Mutating a Minibinder Against an XRE Family Transcriptional Regulator

The binder covers a largely hydrophobic surface of an XRE family transcriptional regulator from Burkholderiales, formed by short helical stretches and their adjoining loops. Structures and outcomes alike are computed rather than measured, so every effect on binding is a judgement drawn from a predicted interface.

Target sequence: MRTLVKDFGLYVRQLREAHAWSQEQLAEFAGLSRSYVSEVERGTVIASLITLDKLACAFGLTAAALLAPRRPQAARDAAPQTAPGSRDEEVTPEACRL

Starting binder: SEEEKEEEIKIIRILLKDAEEYIKENPEALKEFDEKEAEELLEKFFASGDYSAKALLLAVLENFSSTAAKVPYFSYMAKKVLKEMQ

Co-folded model of the target and the binder:
């Protein structure tokens, strides 16, 4: 019974928690309702294409990267990780440190 | 298996309903839609052998950067995929 929907919801929750955001904050940043964010994270609804774009934008990812997590660093190097003023001033330099 | 296939069909139907509602509320999204382009992408998708909802979403997301282009192409392709899977 494990489905793509549940794995996706868990990843969204992990990303949100890495940013130290509440569900309400993610909903605000993505332009979604908090209840819908909760349902996506629990895997009880399937995120639409529009929802994928909104969530990806909130996290600073492409929708494809959000849906298919963990590609090689080459994709990350190609992404606009370096702001024009260069830097990663979003939360912390590296949100997830091993 | 047949249960996994049925689950994928259910997911694709939900996504298709959402896409159709978006197009009804945003009819300008059809302005740039090219049916022949959608058929070419669909042929490549069928050749891949993976008809899952995730594969279908990725096929659209990886080939179109424009939000307006994604939804009509997904809607067209999802209808064809559902006919093929049933």
């Amino acid at each position: 019974m494990r489905t793509l929907v549940k794995d996706f919801g868990l990843y969204v929750r992990q990303l949100r928690e890495a940013h130290a955001w509440s569900q309400e904050q993610l909903a605000e940043f993505a332009g979604l309702s908090r209840s819908y964010v909760s349902e996506v994270e629990r895997g009880t609804v399937i995120a639409s294409l529009i929802t994928l774009d909104k969530l990806a934008c909130a996290f600073g990812l492409t929708a494809a990267a959000l849906l298919a997590p963990r590609r090689p660093q080459a994709a990350r190097d190609a992404a606009p990780q370096t702001a024009p003023g260069s830097r990663d001033e979003e939360v912390t330099p590296e949100a997830c440190r091993l | 298996s047949e249960e996994e296939k049925e689950e994928e069909i259910k997911i694709i139907r939900i996504l298709l309903k959402d896409a159709e509602e978006y197009i009804k509320e945003n009819p300008e999204a059809l302005k740039e839609f090219d049916e022949k382009e959608a058929e070419e992408l669909l042929e490549k998708f069928f050749a891949s052998g993976d008809y899952s909802a995730k594969a279908l979403l990725l096929a659209v997301l990886e080939n179109f950067s424009s939000t307006a282009a994604k939804v009509p192409y997904f809607s067209y392709m999802a209808k064809k995929v559902l006919k093929e899977m049933q």

Target residues are marked as such below, and all others belong to the binder. Initially, the binder's helix 1 lies along target Ile46, Ser48 and Ile50. Helix 4 covers target Leu4, Leu49, Leu52, Ala63, Ala64, Leu67 and Ala68, while helix 5 meets target Leu49, Ile50 and Asp53. Each round mutates the best design so far, called the reference.

(1) The first round combines Asp18→Ser, Tyr22→Ile, Leu61→Tyr and Lys70→Tyr. Asp18 touches target Ser48, Tyr22 target Ile50, and Leu61 target Leu49, Ala63 and Ala64; Lys70 forms a salt bridge with target Asp53. All told, the variant is predicted to bind more weakly and is set aside. It has no reliable placement, but tyrosine cannot supply the positive charge of Lys70, which may contribute.

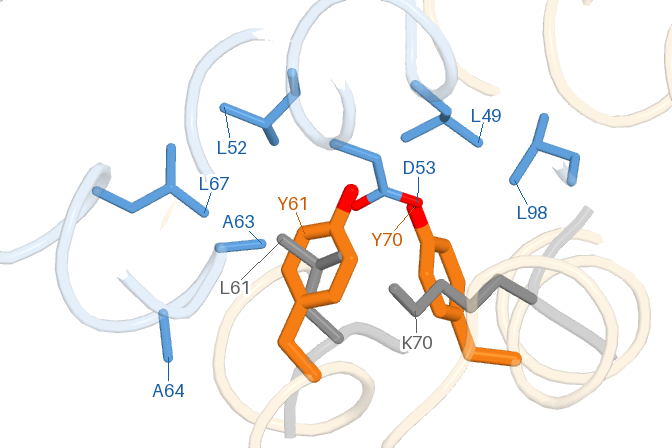
Leu61→Tyr and Lys70→Tyr near target Leu49, Asp53 and Ala63, with old side chains gray, new ones orange and target residues blue. Only one of the repeated predictions is pictured each time, with dashes for its possible hydrogen bonds; the text goes by what most predictions agree on, which may be fewer bonds.

(2) Ile14→Thr alters a contact with target Ile46, and Val71→Ile one with target Ile50. This variant is expected to bind more tightly and becomes the reference. Thr14 still meets target Ile46, while Ile71 spans target Leu49 and Ile50. Leu61 shifts from target Leu49 to target Leu52, which Leu57 releases. Isoleucine's extra carbon plausibly improves hydrophobic coverage, though neither mutation is tested alone.

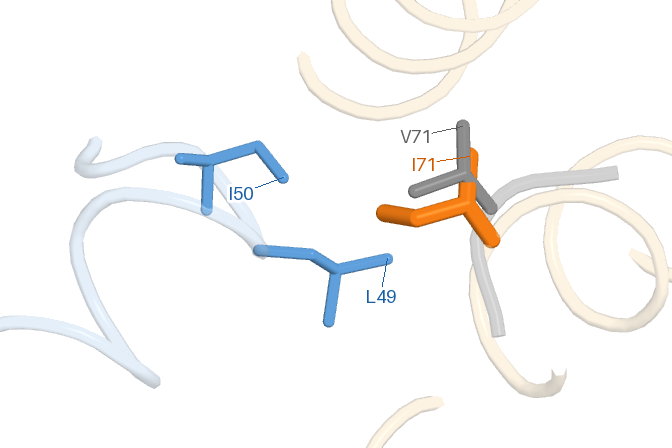
Val71→Ile beside target Leu49 and Ile50.

(3) Ile11→Val, Asp18→Asn, Lys54→Arg and Leu61→Tyr come together. In the reference, Ile11 touches target Leu4, Val5 and Ile46; Asp18 target Ser48; Lys54 target Leu4, Leu67 and Ala68; and Leu61 target Leu52, Ala63 and Ala64. The predicted grip is looser, so the reference stands. Val11 keeps only target Ile46, and Arg54 also leaves target Leu4. Tyr61 hydrogen-bonds to target Asp53 and the backbone of target Leu49, but these bonds apparently cannot offset the lost packing.

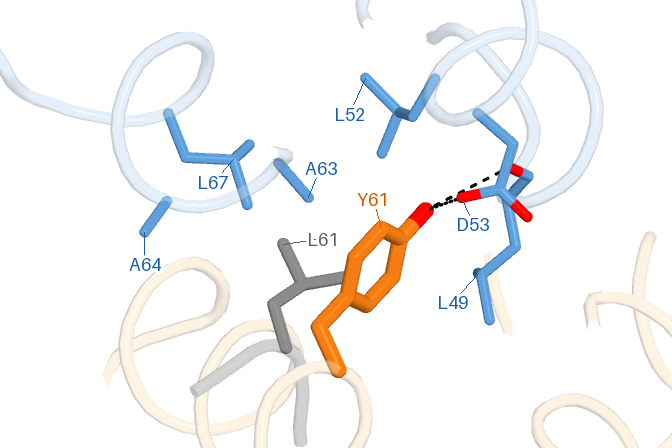
Leu61→Tyr among target Leu49, Leu52, Asp53 and Ala63.

(4) Leu56→Phe and Ala59→Lys change helix 4 positions that make no lasting contact with the target. Overall, modelled binding is stronger, and both mutations are carried forward. Neither new side chain engages the target. Leu61 gains target Leu67, while Lys54 loses it and Leu57 loses target Leu49. An indirect adjustment of the helix is possible, but the contacts do not explain the gain.

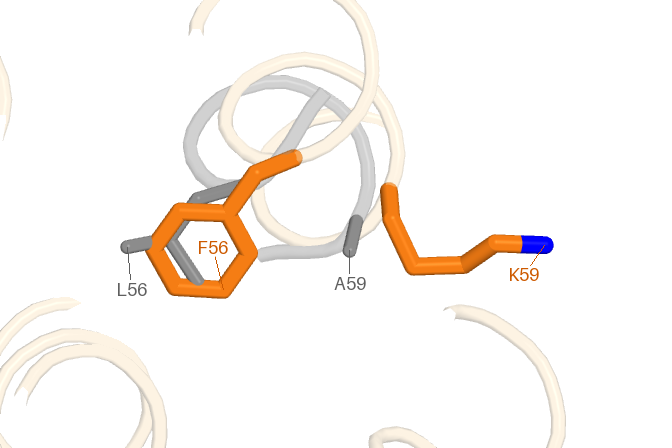
Leu56→Phe and Ala59→Lys, with no target residue close enough to be drawn.

(5) Glu7→Ile, Ile11→Leu, Leu58→Phe and Leu61→Asn affect two helices. Glu7 grazes target Thr3 and Val5, beside the Ile11 site; Leu58 covers target Ala64, Leu67 and Ala68, and Leu61 target Leu52, Ala63, Ala64 and Leu67. The variant is predicted to bind far less tightly than the reference and is dropped. No dependable binding geometry emerges. Burying a polar asparagine against nonpolar residues is one likely cost.

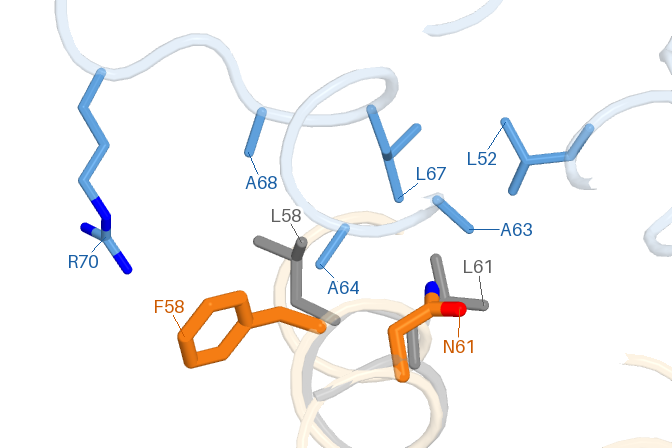
Leu61→Asn and Leu58→Phe laid onto the earlier design's pose, near target Leu52, Ala64, Leu67 and Ala68.

(6) The mutations are Lys10→Asp, Ile11→Met, Leu57→Ile and Leu58→Val. Lys10 brushes target Ile46, Leu57 touches target Leu67, and Ile11 and Leu58 hold the sites just described. The computed grip loosens, and none is kept. Met11 loses target Val5 and the shorter Val58 loses target Ala68. Glu7 gains hydrogen bonds to the backbone of target Thr3 and Leu4, which seem a poor exchange for hydrophobic packing.

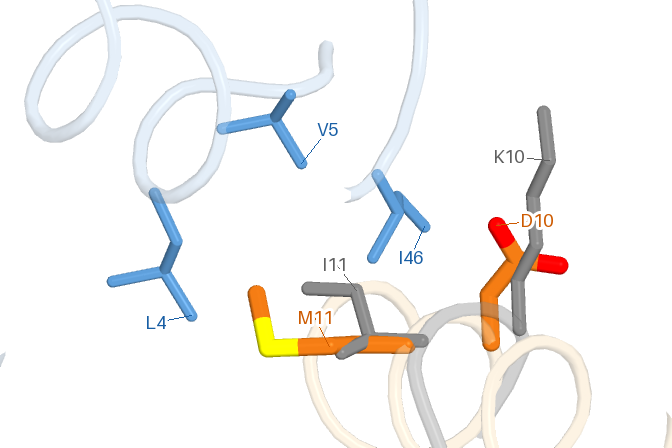
Ile11→Met and Lys10→Asp beside target Leu4, Val5 and Ile46.

(7) Lys10→Arg and Ile11→Leu conservatively replace residues that respectively skim target Ile46 and sit against target Leu4, Val5 and Ile46. Taken together, they are predicted to weaken binding and are discarded. Arg10 remains marginal, while Leu11 misses target Val5. Since leucine and isoleucine are isomers, side-chain shape may matter here as well as hydrophobicity.

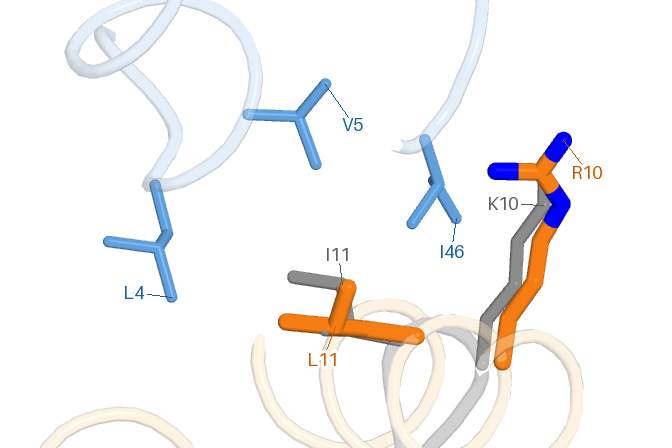
Ile11→Leu and Lys10→Arg beside target Leu4, Val5 and Ile46.

(8) Ile11→Val shortens the residue against target Leu4, Val5 and Ile46, and Tyr22→Leu replaces the ring on target Ile50. Expected binding is less tight than for the reference, which stays. Leu22 retains its partner, but Val11 again reaches only target Ile46, suggesting that branching without length is insufficient. Asp18 also loses target Ser48, and Ile71 loses target Ile50.

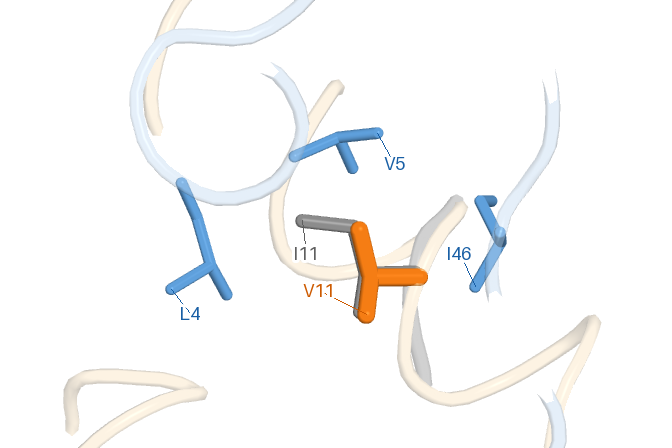
Ile11→Val near target Leu4, Val5 and Ile46.

(9) This round applies Tyr22→Phe, Leu58→Phe, Leu61→Val and Phe74→Leu. Tyr22 rests on target Ile50 and Phe74 on target Leu49, while the two leucines cover the patch around target Ala64 and Leu67. The modelled grip is much looser, and the variant is abandoned. Phe22 and Leu74 keep their partners, but Phe58 loses target Leu67 and Ala68, Val61 loses target Leu52, and Leu15 leaves target Ile46 and Ser48. Poorer fit along helix 4 is a plausible cause.

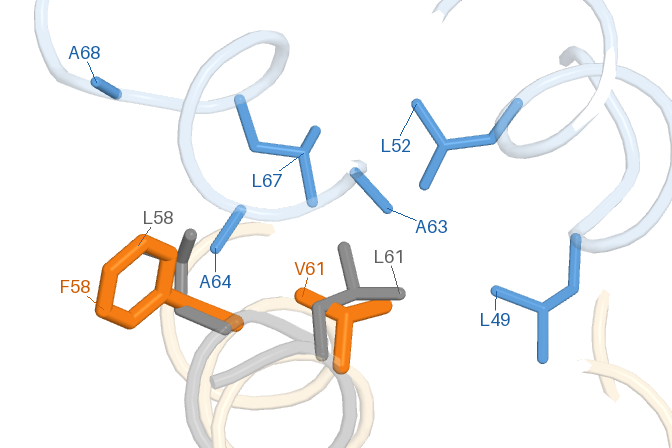
Leu61→Val and Leu58→Phe near target Leu52, Ala64, Leu67 and Ala68.

(10) Leu15→Ser replaces a side chain lying on target Ile46 and Ser48. Thr67→Arg replaces one that touches target Ile50 and hydrogen-bonds to target Asp53. All told, predicted binding is much weaker, leaving the reference unchanged. Ser15 hydrogen-bonds to the backbone of target Leu49, and Arg67 forms a salt bridge with target Asp53. Both give up their former packing, and Leu61 leaves target Leu52 and Leu67. The polar gains probably fail to repay these losses.

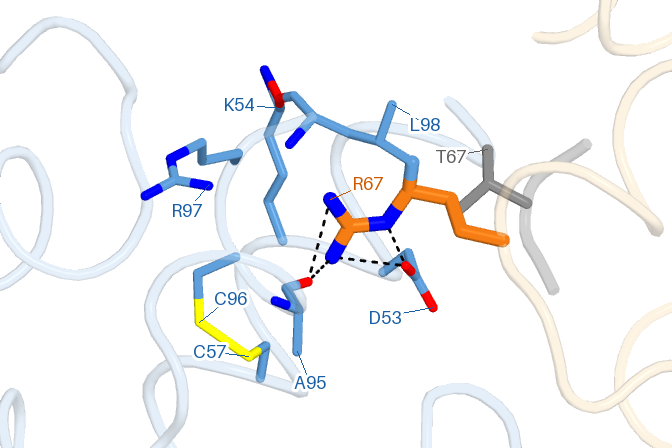
Thr67→Arg near target Asp53 and Lys54.

(11) Ile11→Phe and Leu61→Trp put aromatic rings at the sites around target Val5 and target Leu52, respectively. The variant is computed to bind far less tightly and is not retained. Phe11 preserves the contacts of isoleucine. Trp61 reaches target Leu49 and hydrogen-bonds to target Asp53, but leaves target Ala64 and Leu67. Like tyrosine earlier, the large ring seems unable to sit where leucine does.

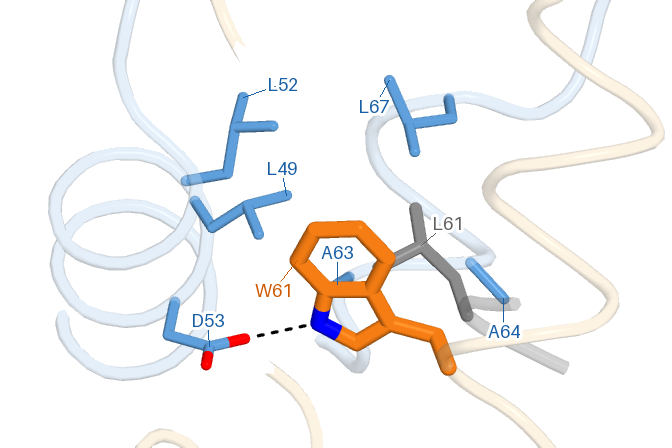
Leu61→Trp among target Leu49, Asp53, Ala64 and Leu67.

(12) Ile11→Met, Asp18→Tyr, Lys70→Tyr and Phe74→Met alter contacts centred on target Val5, Ser48, Asp53 and Leu49, respectively. The expected grip is far looser, and the reference holds. The variant cannot be placed with confidence, so its contacts offer no explanation, although the Lys70 salt bridge is necessarily gone.

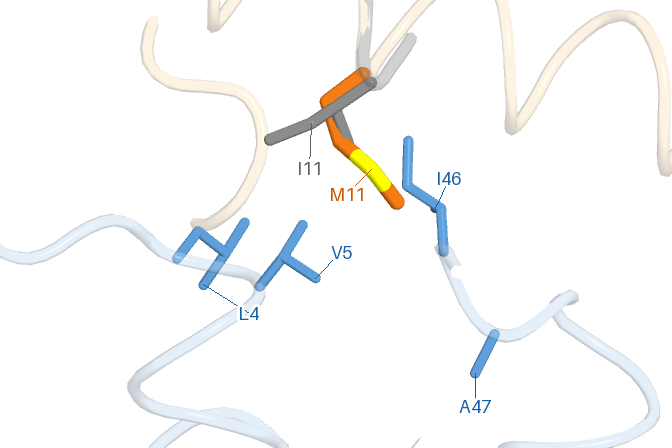
Ile11→Met laid onto the earlier design's pose, near target Leu4, Val5 and Ile46.

(13) Thr14→Val, Leu15→His, Lys54→Trp and Ile71→Val are combined. Thr14 and Leu15 share target Ile46, Lys54 touches target Leu4 and Ala68, and Ile71 touches target Ile50. Overall, modelled binding is much weaker, and the set is rejected. Its position on the target is uncertain; a more polar residue at 15 or excess bulk at 54 could contribute.

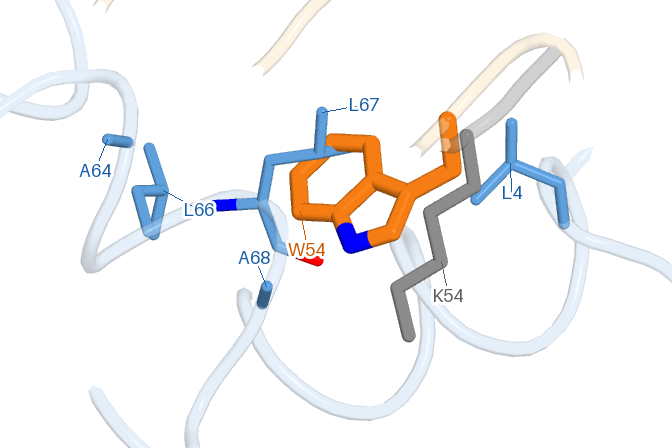
Lys54→Trp laid onto the earlier design's pose, near target Leu4, Leu67 and Ala68.

(14) Thr14→Leu enlarges a residue on target Ile46, and Ile71→Gly removes the side chain on target Ile50. The variant is predicted to bind far less tightly, so neither change is kept. Gly71 makes no persistent contact, and glycine tends to destabilize helices. Leu14 touches target Ile46, but Ile11 and Leu15 both lose it, perhaps through crowding.

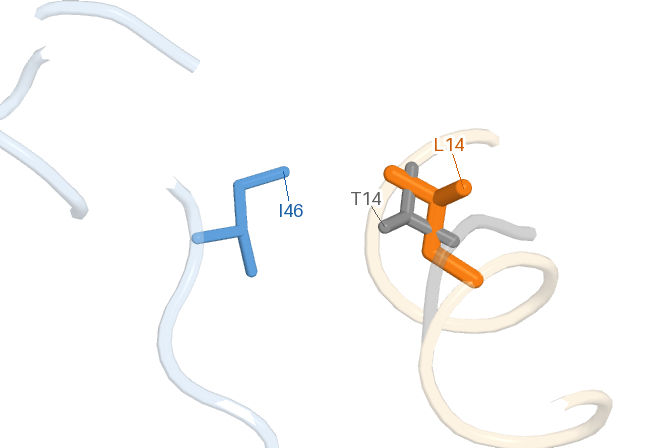
Thr14→Leu beside target Ile46.

(15) Glu7→Arg, Asp18→Trp, Leu58→Trp and Ile71→Phe enlarge residues facing target Thr3 and Val5, target Ser48, target Ala64, Leu67 and Ala68, and target Ile50, respectively. The computed grip is much looser, and the reference remains. No trustworthy arrangement is found. The added bulk may keep the surfaces apart, though no single mutation can be blamed.

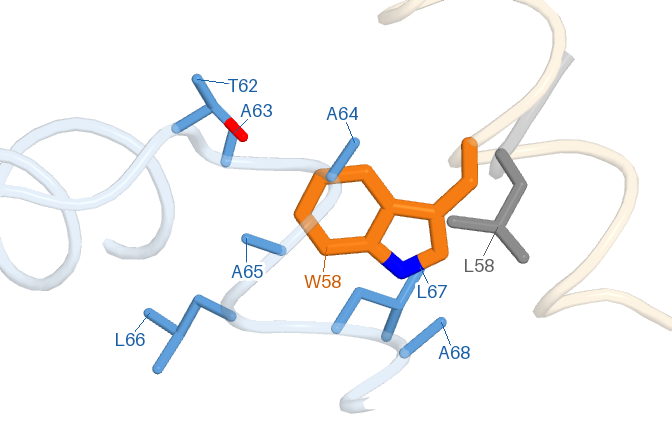
Leu58→Trp laid onto the earlier design's pose, near target Ala64, Leu67 and Ala68.

(16) Glu8→Asp, Lys44→Glu, Ala68→Lys and Pro72→Val change binder positions without stable target contacts. Together they are predicted to strengthen binding, and the variant becomes the reference. The new residues also stay clear of the target, and the only added contact is packing of Thr67 against target Asp53. Removing a proline may steady helix 5, but the contacts leave the gain largely unexplained.

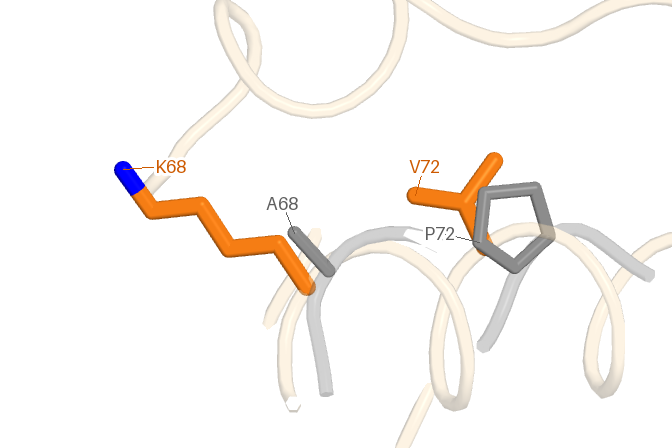
Ala68→Lys and Pro72→Val in the binder, with no target residue near enough to be drawn.

(17) Lys10→Val changes a glancing contact with target Ile46, and Asp18→Tyr the contact with target Ser48. The variant is expected to bind about as tightly as the reference, which is retained. Val10 stays peripheral. Tyr18 keeps target Ser48 and hydrogen-bonds to the backbone of target Ile46, while Ile11 loses its contact with that residue. Gain and loss may roughly cancel.

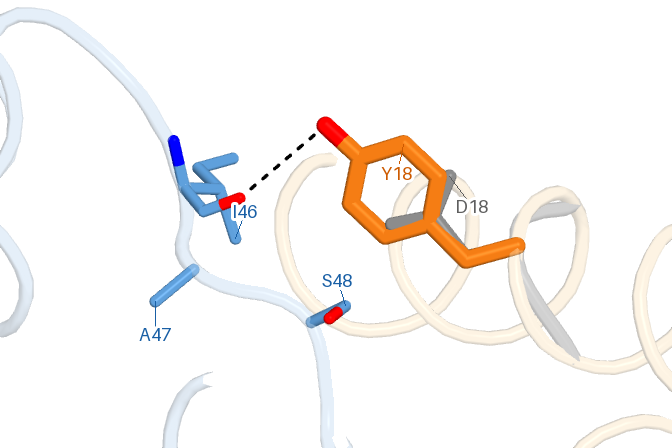
Asp18→Tyr near target Ile46, Ala47 and Ser48, with the old binder laid onto the new pose.

(18) Glu7→Ile and Ile11→Val alter residues near target Val5, Leu61→Met the one spanning target Leu52 to Leu67, and Lys70→Phe the partner of target Asp53. The predicted grip is far looser, and the variant is set aside. Met61 preserves leucine's contacts and Ile7 rests on target Thr3, but Val11 loses target Val5. Phe70 trades the salt bridge for packing on target Leu49, probably a costly exchange.

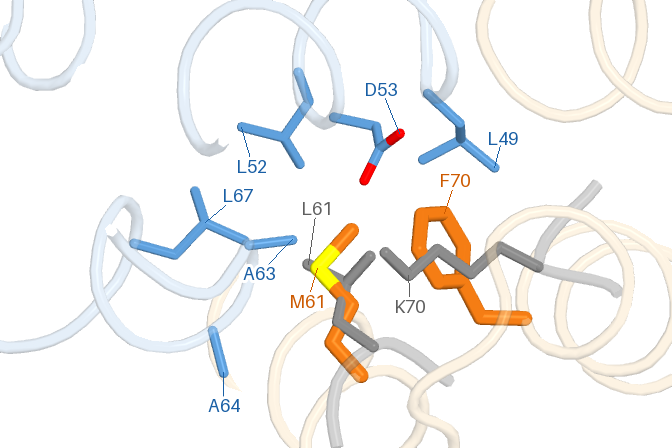
Leu61→Met and Lys70→Phe near target Leu49, Leu52, Asp53 and Leu67.

The best design is that of round 16, with a confidently modelled interface and far stronger predicted binding than the start. It carries Glu8→Asp, Ile14→Thr, Lys44→Glu, Leu56→Phe, Ala59→Lys, Ala68→Lys, Val71→Ile and Pro72→Val.

Final binder: SEEEKEEDIKIIRTLLKDAEEYIKENPEALKEFDEKEAEELLEEFFASGDYSAKAFLLKVLENFSSTKAKIVYFSYMAKKVLKEMQ

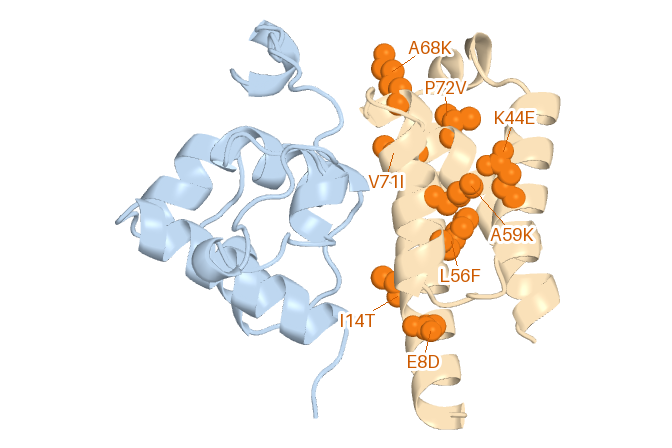
The final complex, with the target pale blue, the binder pale orange and side chains that differ from the start as orange spheres.

Because mutations always come in groups, individual preferences remain inferences. The predictions favor medium-sized aliphatic residues at the core: Ile11 against target Leu4, Val5 and Ile46, Leu15 against target Ile46 and Ser48, and Leu58 and Leu61 across the patch around target Ala64 and Leu67, flanked by Lys54 and Leu57. They favor a compact Thr14 on target Ile46, and hydrophobic cover of target Leu49 and Ile50 by Tyr22, Ile71 and Phe74. Target Asp53 appears best served by a hydrogen bond from Thr67 and a salt bridge from Lys70. Positions 10 and 18 seem more tolerant, and changes outside the interface can help. The predictions disfavor shrinking the core residues, placing aromatic rings at 11, 58 or 61, removing the charge at 70, and trading established hydrophobic packing for new polar contacts.